# Nanobody design against a bacterial RelE/ParE family toxin

The target, a type II toxin-antitoxin system toxin of the RelE/ParE family: MYKIELRRQAIKDFKDIPSDYASLISKHIDLLEQNPRPTDSKKLKGDAGHSLRVGVYRVLYDIDDKVQLVTIYRIKHRREAYR

The starting nanobody (VHH): QVQLQESGGGLVMTGGSLRLSCAVSGRTSDVLSYAWFRQAPGKEREFVSGMIKYVSTTYSADSVKDRFTISRDKTKNTVYLQMNSLKPEDTAVYYCAASPRIGIEVLKNPGLLDYWGQGTQVTVSS

A model of the two together, with the target as the first chain:
Amino acid sequence: MYKIELRRQAIKDFKDIPSDYASLISKHIDLLEQNPRPTDSKKLKGDAGHSLRVGVYRVLYDIDDKVQLVTIYRIKHRREAYR
Amino acid sequence: QVQLQESGGGLVMTGGSLRLSCAVSGRTSDVLSYAWFRQAPGKEREFVSGMIKYVSTTYSADSVKDRFTISRDKTKNTVYLQMNSLKPEDTAVYYCAASPRIGIEVLKNPGLLDYWGQGTQVTVSS
């Protein structure tokens, strides 16, 4: 199974999210432990990693398959993601 | 909607060890912060140790940081406090606390922690 780690900015992003949505995001993040590339995620261009869709939010993360680590570096509202 | 139940308290000799457990139930996916606090008679509740979901770094009060370790078993939804090298001044009621809020300031401020257990007594004798 993959380990999940939040970077500092992702911790800050999480603080601003309403609690009901934060709970939903956490449930989806937990599923990355078993499958880091689910159908509701897409690979971003360049070295930007992956984007997991959770309602109006996008969870931006990197995958390191060699050490089985998912690193979440941003959690942005859909209208702000990719800007 | 989140319930916390501590266990593992008791009487222990100076220099001994004890592991406290905190069973977390209910809407456990809502919880992002976990902390242990303690309160000795006549004193204010004080921060002992805390952790944030998905963050490897843990945080402890200076008085316990080389003796106490917080950890979590996510398959059992249980938070632990391993207490080593116990001293009489560690005697207190220990409380498990949790919050859907995230941040180091949340861990250390009891007013920002939404859910509390009933507490478990730890008594360290000479």

The site comprises a target strand (I4 to L6), a helical stretch bearing I11, F14 and K15, and a further helical stretch from S19 to E33. The binder's CDR2 lies against the strand and reaches the helices, CDR1 meets target F14, S23 and K27, and CDR3 covers target I11, F14 and K15. Binder framework residue K74 forms a salt bridge with target E33.

Residues are numbered sequentially along each chain, without an antibody numbering scheme, and substitutions always refer to the binder. All structures and binding outcomes here come from computation, and none has been measured.

## CDR1 and CDR2 along the helix

The first design, D30N in CDR1, is predicted to bind about as well as the starting nanobody. The binder's aspartate forms a hydrogen bond with target S23, whereas the neutral asparagine only grazes it. Neither the charge nor the bond seems to contribute much, and the starting sequence stays in place.

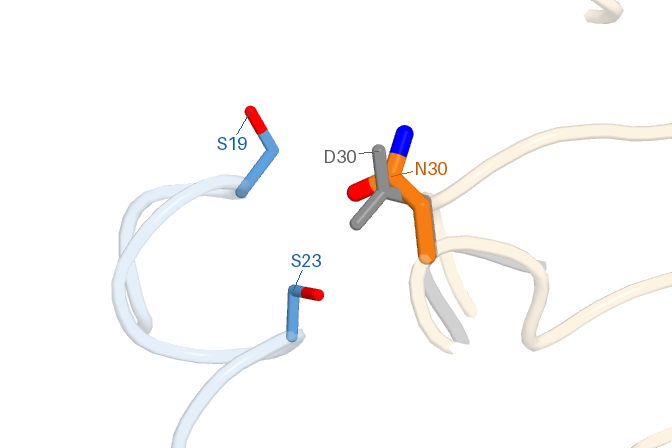
Binder D30N beside target S19 and S23, with the old side chain in gray, the new one in orange and target residues in blue. Each close-up shows one of several predicted models, with close polar atoms joined by dashes; the description keeps to bonds found in a majority of the models.

The CDR2 pair Y54F/S56G is predicted to bind much more weakly, and no reliable pose emerges. In the starting design, Y54 packs against target I4, L6, I29 and D30, pairs its backbone with L6, and makes hydrogen bonds to S26 and D30. Binder S56 hydrogen-bonds to target K3 and E5. Both substitutions remove a hydroxyl, and glycine also loosens the backbone, but this design cannot separate their effects.

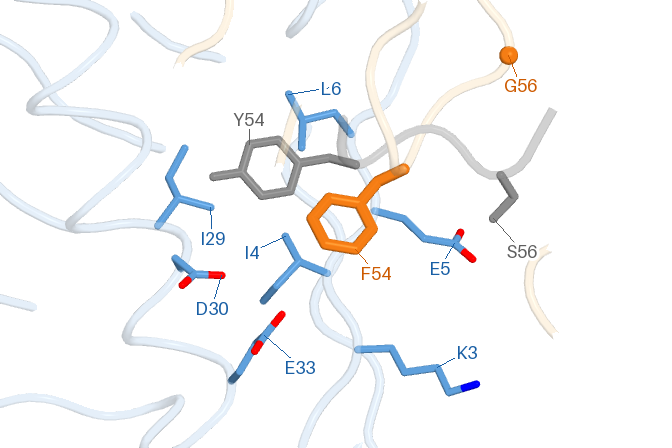
Y54F/S56G with target K3 to L6, I29, D30 and E33.

With S29D/D30N, predicted binding is essentially unchanged. Binder position 29 trades packing against target K27 for a hydrogen bond to S23, and N30 rests against that same serine. This part of CDR1 appears able to rearrange its polar contacts with little gain or loss.

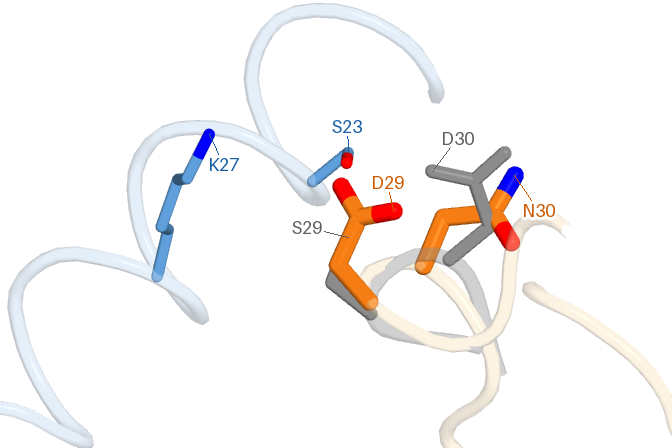
S29D/D30N with target S23 and K27.

K53N, in CDR2, is predicted to destabilize the complex severely. The lysine forms a hydrogen bond with target S26 and a salt bridge with target D30, while the shorter, uncharged asparagine makes only glancing contact with S26. Binder K74 picks up a salt bridge to target D30 without rescuing the design, which suggests that the positive charge is needed specifically at position 53.

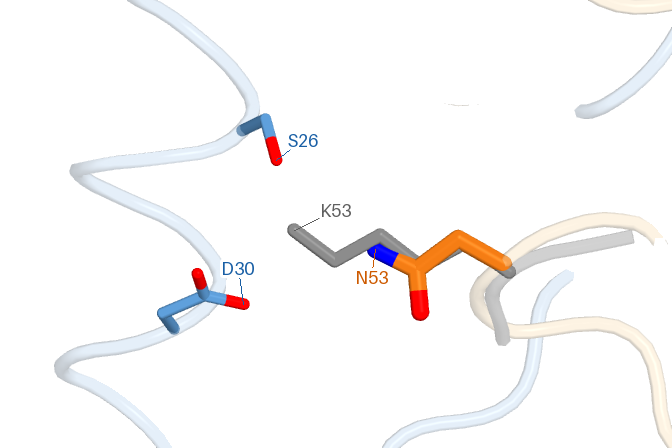
K53N with target S26 and D30.

## The periphery of CDR1 and CDR3

Y34W, in CDR1, is predicted to bind more tightly and becomes the best design so far. Neither aromatic residue makes steady contact with the target, and binder I102 even loses its packing against target I11 and K15. The contacts therefore do not explain the gain, although the larger ring might support the loops from within the nanobody.

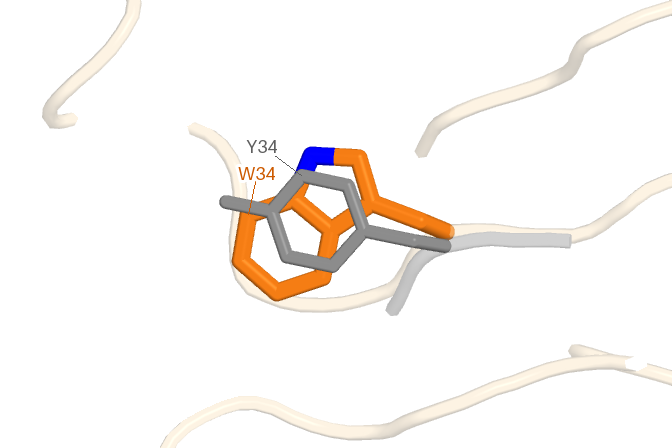
Y34W, with no target residue near enough to be drawn.

On this W34 background, D30R leaves predicted binding about level. The long, positive arginine exchanges the hydrogen bond to target S23 for a salt bridge with target D20, while binder L32 loses its packing against target F14. Even a charge reversal is tolerated at position 30, but it brings no net benefit.

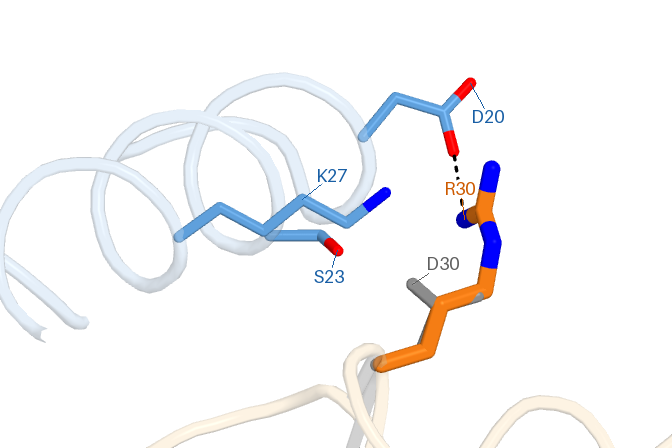
D30R with target D20, S23 and K27.

D30E/V55L/I102L/E105V is predicted to bind far worse, with no dependable pose to inspect. The substitutions disturb the hydrogen bond to target S23, the packing of binder V55 on target L6 and I11, that of binder I102 on target F14, and the salt bridge from binder E105 to target K15. Leucine preserves hydrophobicity but branches differently from valine and isoleucine, so a poorer fit is plausible, though no single substitution can be blamed.

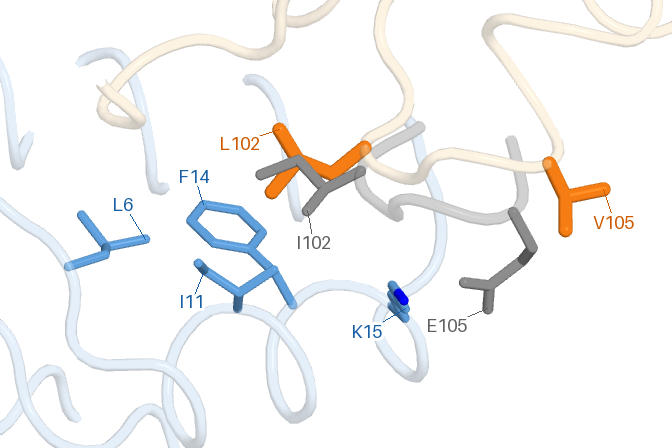
The I102L and E105V substitutions with target L6, I11, F14 and K15.

The CDR3 substitution R101K makes no appreciable difference to predicted binding. The arginine has no steady partner on the target, and the lysine merely brushes target S19, as might be expected of a charge-preserving exchange at the rim.

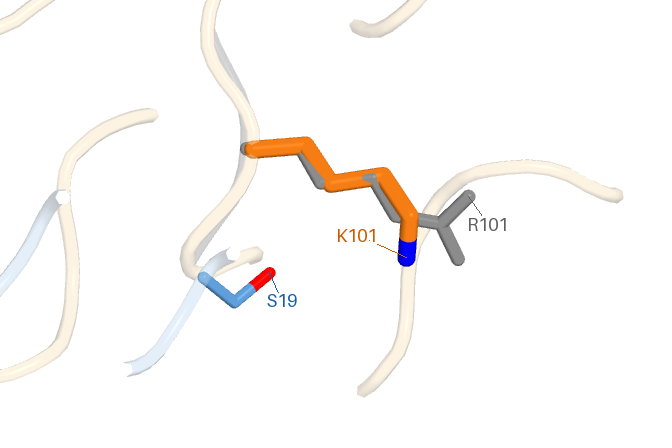
R101K with target S19.

D30S is likewise predicted to bind about as well as the best design so far. The small serine gives up the hydrogen bond to target S23 for a faint contact, and binder I102 regains its packing against target K15. Y34W remains the only substitution carried forward.

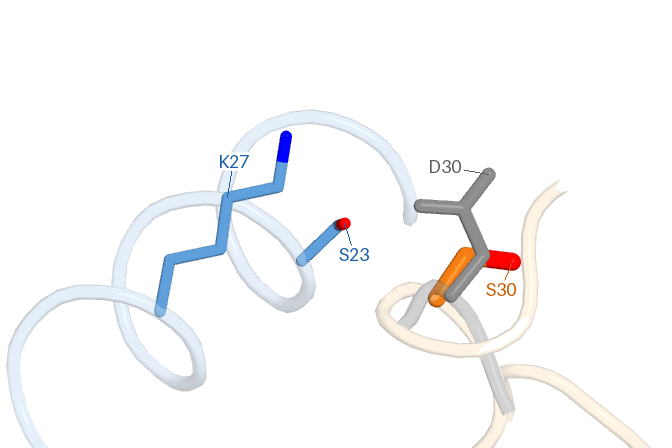
D30S with target S23 and K27.

## CDR2 at the strand edge

The combination D30S/Y54F/S56T/E105G is predicted to leave the stability of the complex much as it was, and is not retained. Binder F54 lacks the tyrosine's side-chain hydrogen bonds but keeps the ring packing and the backbone pairing with target L6. Binder T56 preserves the hydrogen bonds to target E5 and also bonds to K3. S30 only skims target S23, and G105 abandons the salt bridge with target K15, while binder I102 gains packing against target I11 and K15.

In this setting, both the tyrosine hydroxyl and the salt bridge are dispensable. Since phenylalanine is tolerated here, glycine at position 56 becomes the likelier cause of the earlier loss with Y54F/S56G, although the backgrounds differ.

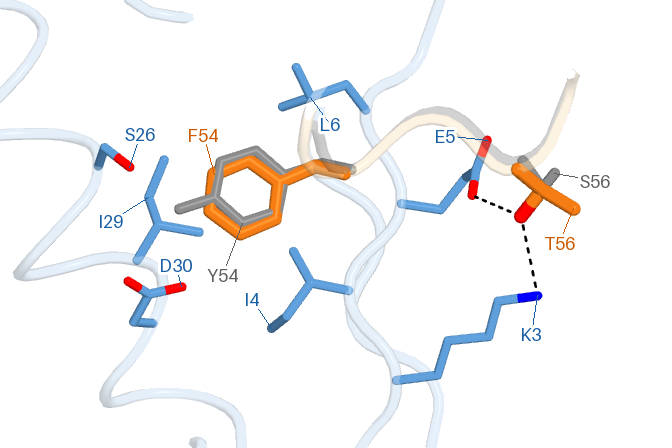
The Y54F and S56T substitutions with target K3 to L6, S26, I29 and D30.

V55I/P100Q is predicted to bind worse. Binder I55 keeps the valine's contact with target I11 but loses L6, and the neighboring S56 loses its hydrogen bonds to target E5. In CDR3, glutamine scarcely reaches target S19, against which the proline packs. The extra bulk at position 55 may push CDR2 off the strand, but a contribution from P100Q cannot be excluded.

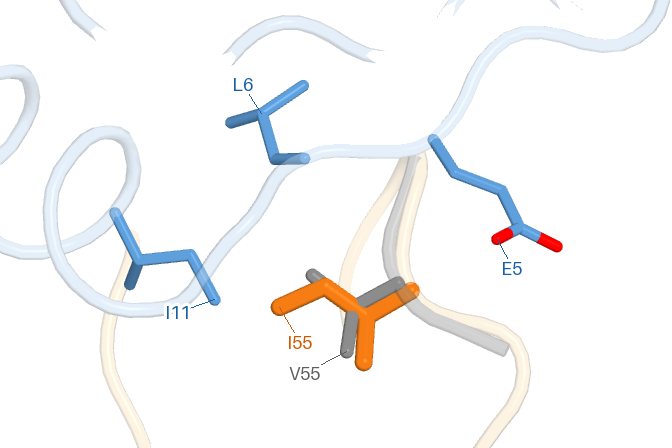
The V55I substitution with target E5, L6 and I11.

S56L alone is also predicted to bind more weakly. Leucine rests against target E5 without the serine's side-chain or backbone hydrogen bonds, and binder L32 loses its contact with target F14. Together with the tolerated threonine, this suggests that the acidic strand edge suits a small hydroxyl-bearing residue better than a hydrophobic one.

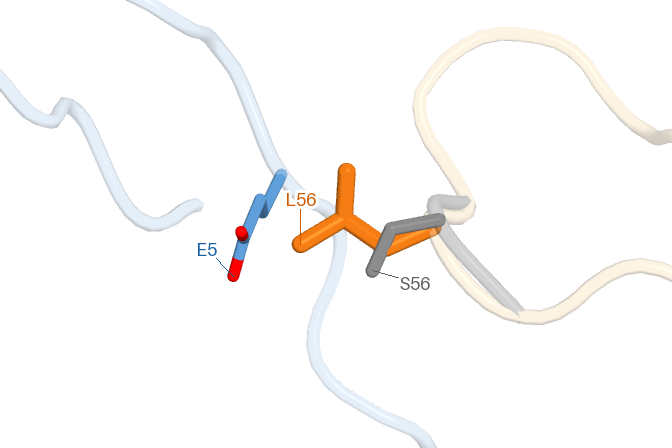
S56L with target E5.

## CDR3 and the helix bearing target K15

I52L/E105D is predicted to stabilize the complex, and joins Y34W in the best design so far. In CDR2, L52 comes into light contact with target I11, where isoleucine has no steady contact, and binder Y54 adds packing against target F14. The shorter aspartate at position 105 keeps the salt bridge with target K15. Closer hydrophobic packing could account for the gain, but the credit belongs to the pair.

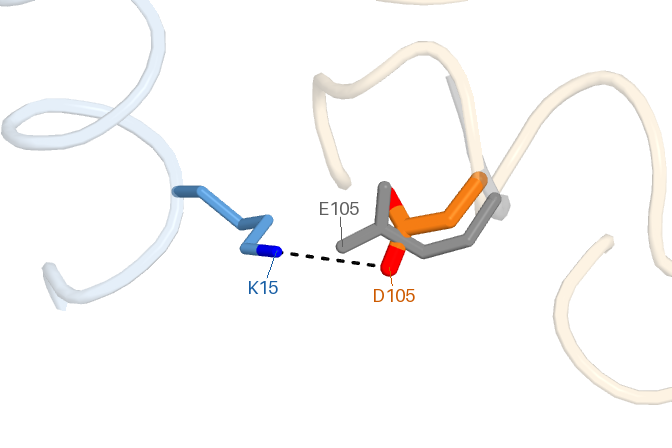
The E105D substitution with target K15.

D30S/P100L/R101K/L107I is predicted to bind better still, and all its substitutions are carried forward. Binder S30 now holds the hydrogen bond to target S23. L100 touches target S19 more lightly than proline does, K101 grazes target K15, I17 and S19, and position 107 remains without steady contact. Meanwhile, binder L52 settles against target I11. D30S and R101K were each neutral alone on an earlier background, so the gain may come from the other substitutions or from their combined effect on the loops.

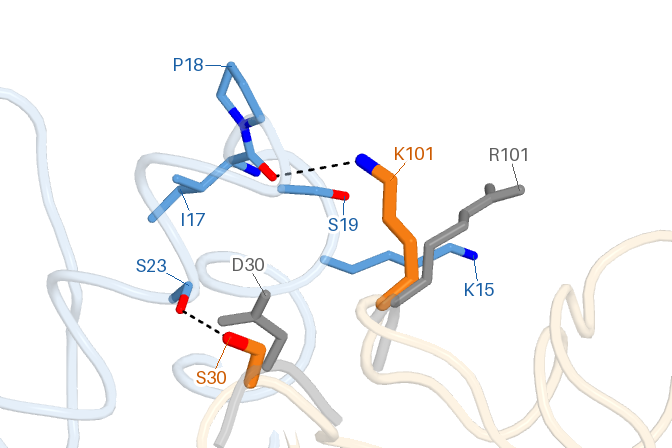
The D30S and R101K substitutions with target K15, I17, P18, S19 and S23.

## The hydrophobic patch and its borders

Against this new best design, L32A/Y54H is predicted to bind much more weakly. Alanine at binder position 32 loses the leucine's contact with target F14. The smaller, more polar histidine keeps target I4 and L6 and a hydrogen bond to target D30, but loses F14, I29 and S26. Binder S30, V55 and I102 also shed contacts. Both substitutions withdraw hydrophobic surface from around target F14, a likely reason for the loss.

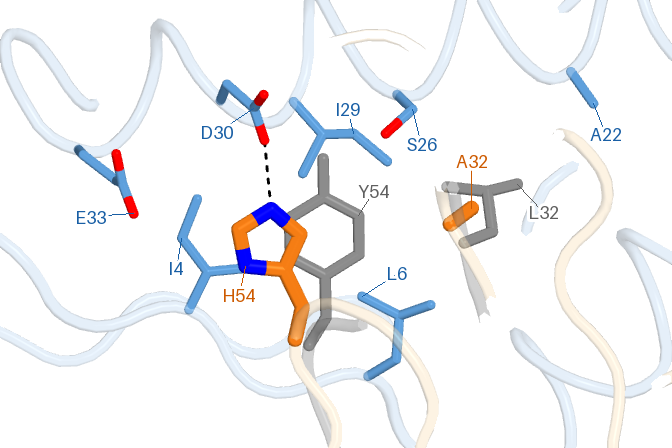
L32A/Y54H with target I4, L6, A22, S26, I29, D30 and E33.

L32S/L52T/Y54V/D105E is predicted to destabilize the complex greatly, and yields no trustworthy pose. Binder L32, L52 and Y54, which between them cover target I11 and F14, all become smaller or more polar. Glutamate at position 105 pairs with target K15 in earlier designs, so the depleted hydrophobic contact is the more probable cause.

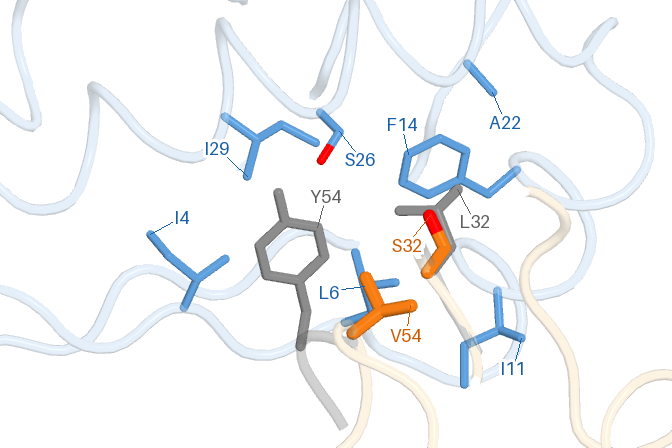
The L32S and Y54V substitutions, laid onto the earlier design's pose, with target I4, L6, I11, F14, A22, S26 and I29.

Y54L by itself is predicted to bind far worse. Leucine retains the packing on target I4 and L6 and the backbone pairing with L6, but no longer reaches F14, S26, I29 or D30. A new salt bridge between binder R27 and target D20 does not compensate. Given the tolerance for phenylalanine, the site appears to need a large aromatic ring that spans from strand to helix.

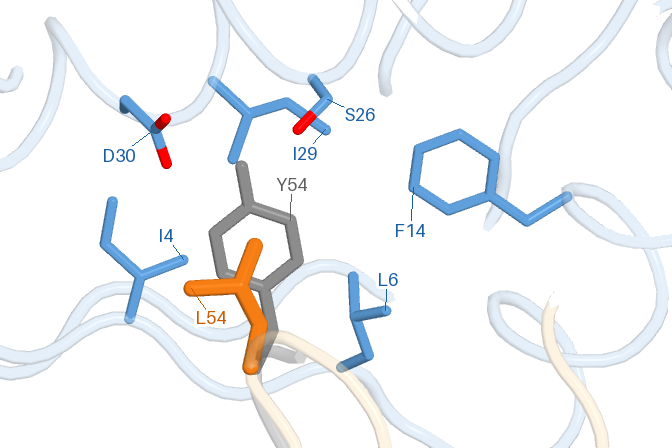
Y54L with target I4, L6, F14, S26, I29 and D30.

The CDR3 set L100G/I102P/D105R/G111N is predicted to bind much worse. Binder R105 places a positive charge beside target K15, where aspartate forms a salt bridge. P102 still packs against target F14 and K15, while G100 and N111 have no steady contacts. Binder S29 gains target K27, but S30 loses target S23 and V55 loses target L6. Charge repulsion is a plausible cause, although the glycine and proline changes may also reshape the loop.

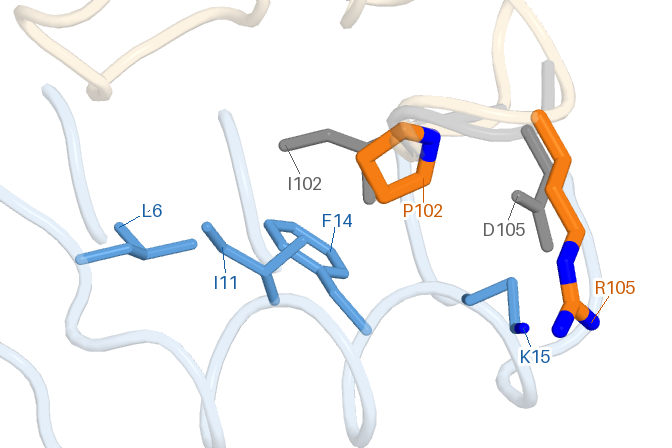
The I102P and D105R substitutions with target L6, I11, F14 and K15.

With S29I/S56Y, the nanobody is predicted to bind far more weakly, and its pose shifts. Binder position 29 loses its faint contacts with target S26 and K27, and position 56 loses its hydrogen bonds to target E5. Binder S30, L52 and Y54 also part from target S23, I11 and F14, respectively. Tyrosine may be too bulky for the strand edge, in keeping with S56L, though S29I is not tested alone.

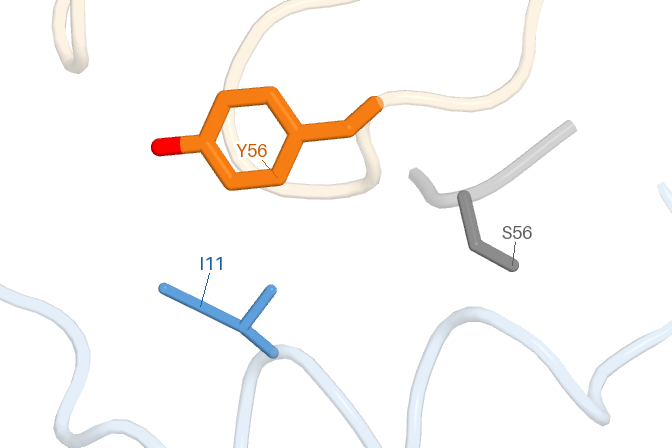
The S56Y substitution with target I11, the old binder laid onto the new pose.

## What the target wants from a binder

The best design overall carries D30S/Y34W/I52L/P100L/R101K/E105D/L107I. It is predicted to bind far more tightly than the starting nanobody, with a confidently modelled interface.

Its sequence: QVQLQESGGGLVMTGGSLRLSCAVSGRTSSVLSWAWFRQAPGKEREFVSGMLKYVSTTYSADSVKDRFTISRDKTKNTVYLQMNSLKPEDTAVYYCAASLKIGIDVIKNPGLLDYWGQGTQVTVSS

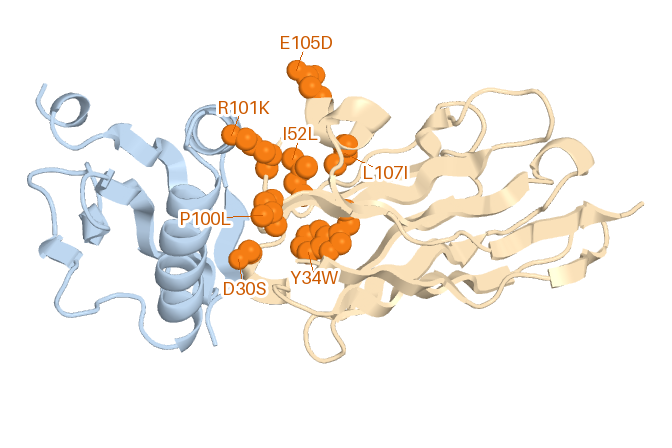
The final complex, with the target in pale blue, the binder in pale orange and the side chains that differ from the start as orange spheres.

The predictions favor an interface carried by CDR2. Binder position 54 needs a large aromatic ring, tyrosine or phenylalanine, between the target's strand and helices. Position 53 favors lysine facing target S26 and D30, and position 56 a serine or threonine that can hydrogen-bond to target E5. Around them, binder L32, L52, V55 and I102 cover target L6, I11 and F14, although their individual contributions are not isolated. Tryptophan is favored at binder position 34 despite making no steady contact.

At the rim, binder position 30 accepts varied polar or charged residues, and position 101 either arginine or lysine. An acidic residue at position 105 suits target K15 but appears optional. The predictions argue against a smaller ring or an aliphatic residue at 54, loss of the lysine at 53, and bulk at 56. On evidence from combined substitutions only, they also disfavor glycine at 56, enlarging V55, shrinking L32, and placing a positive charge beside target K15.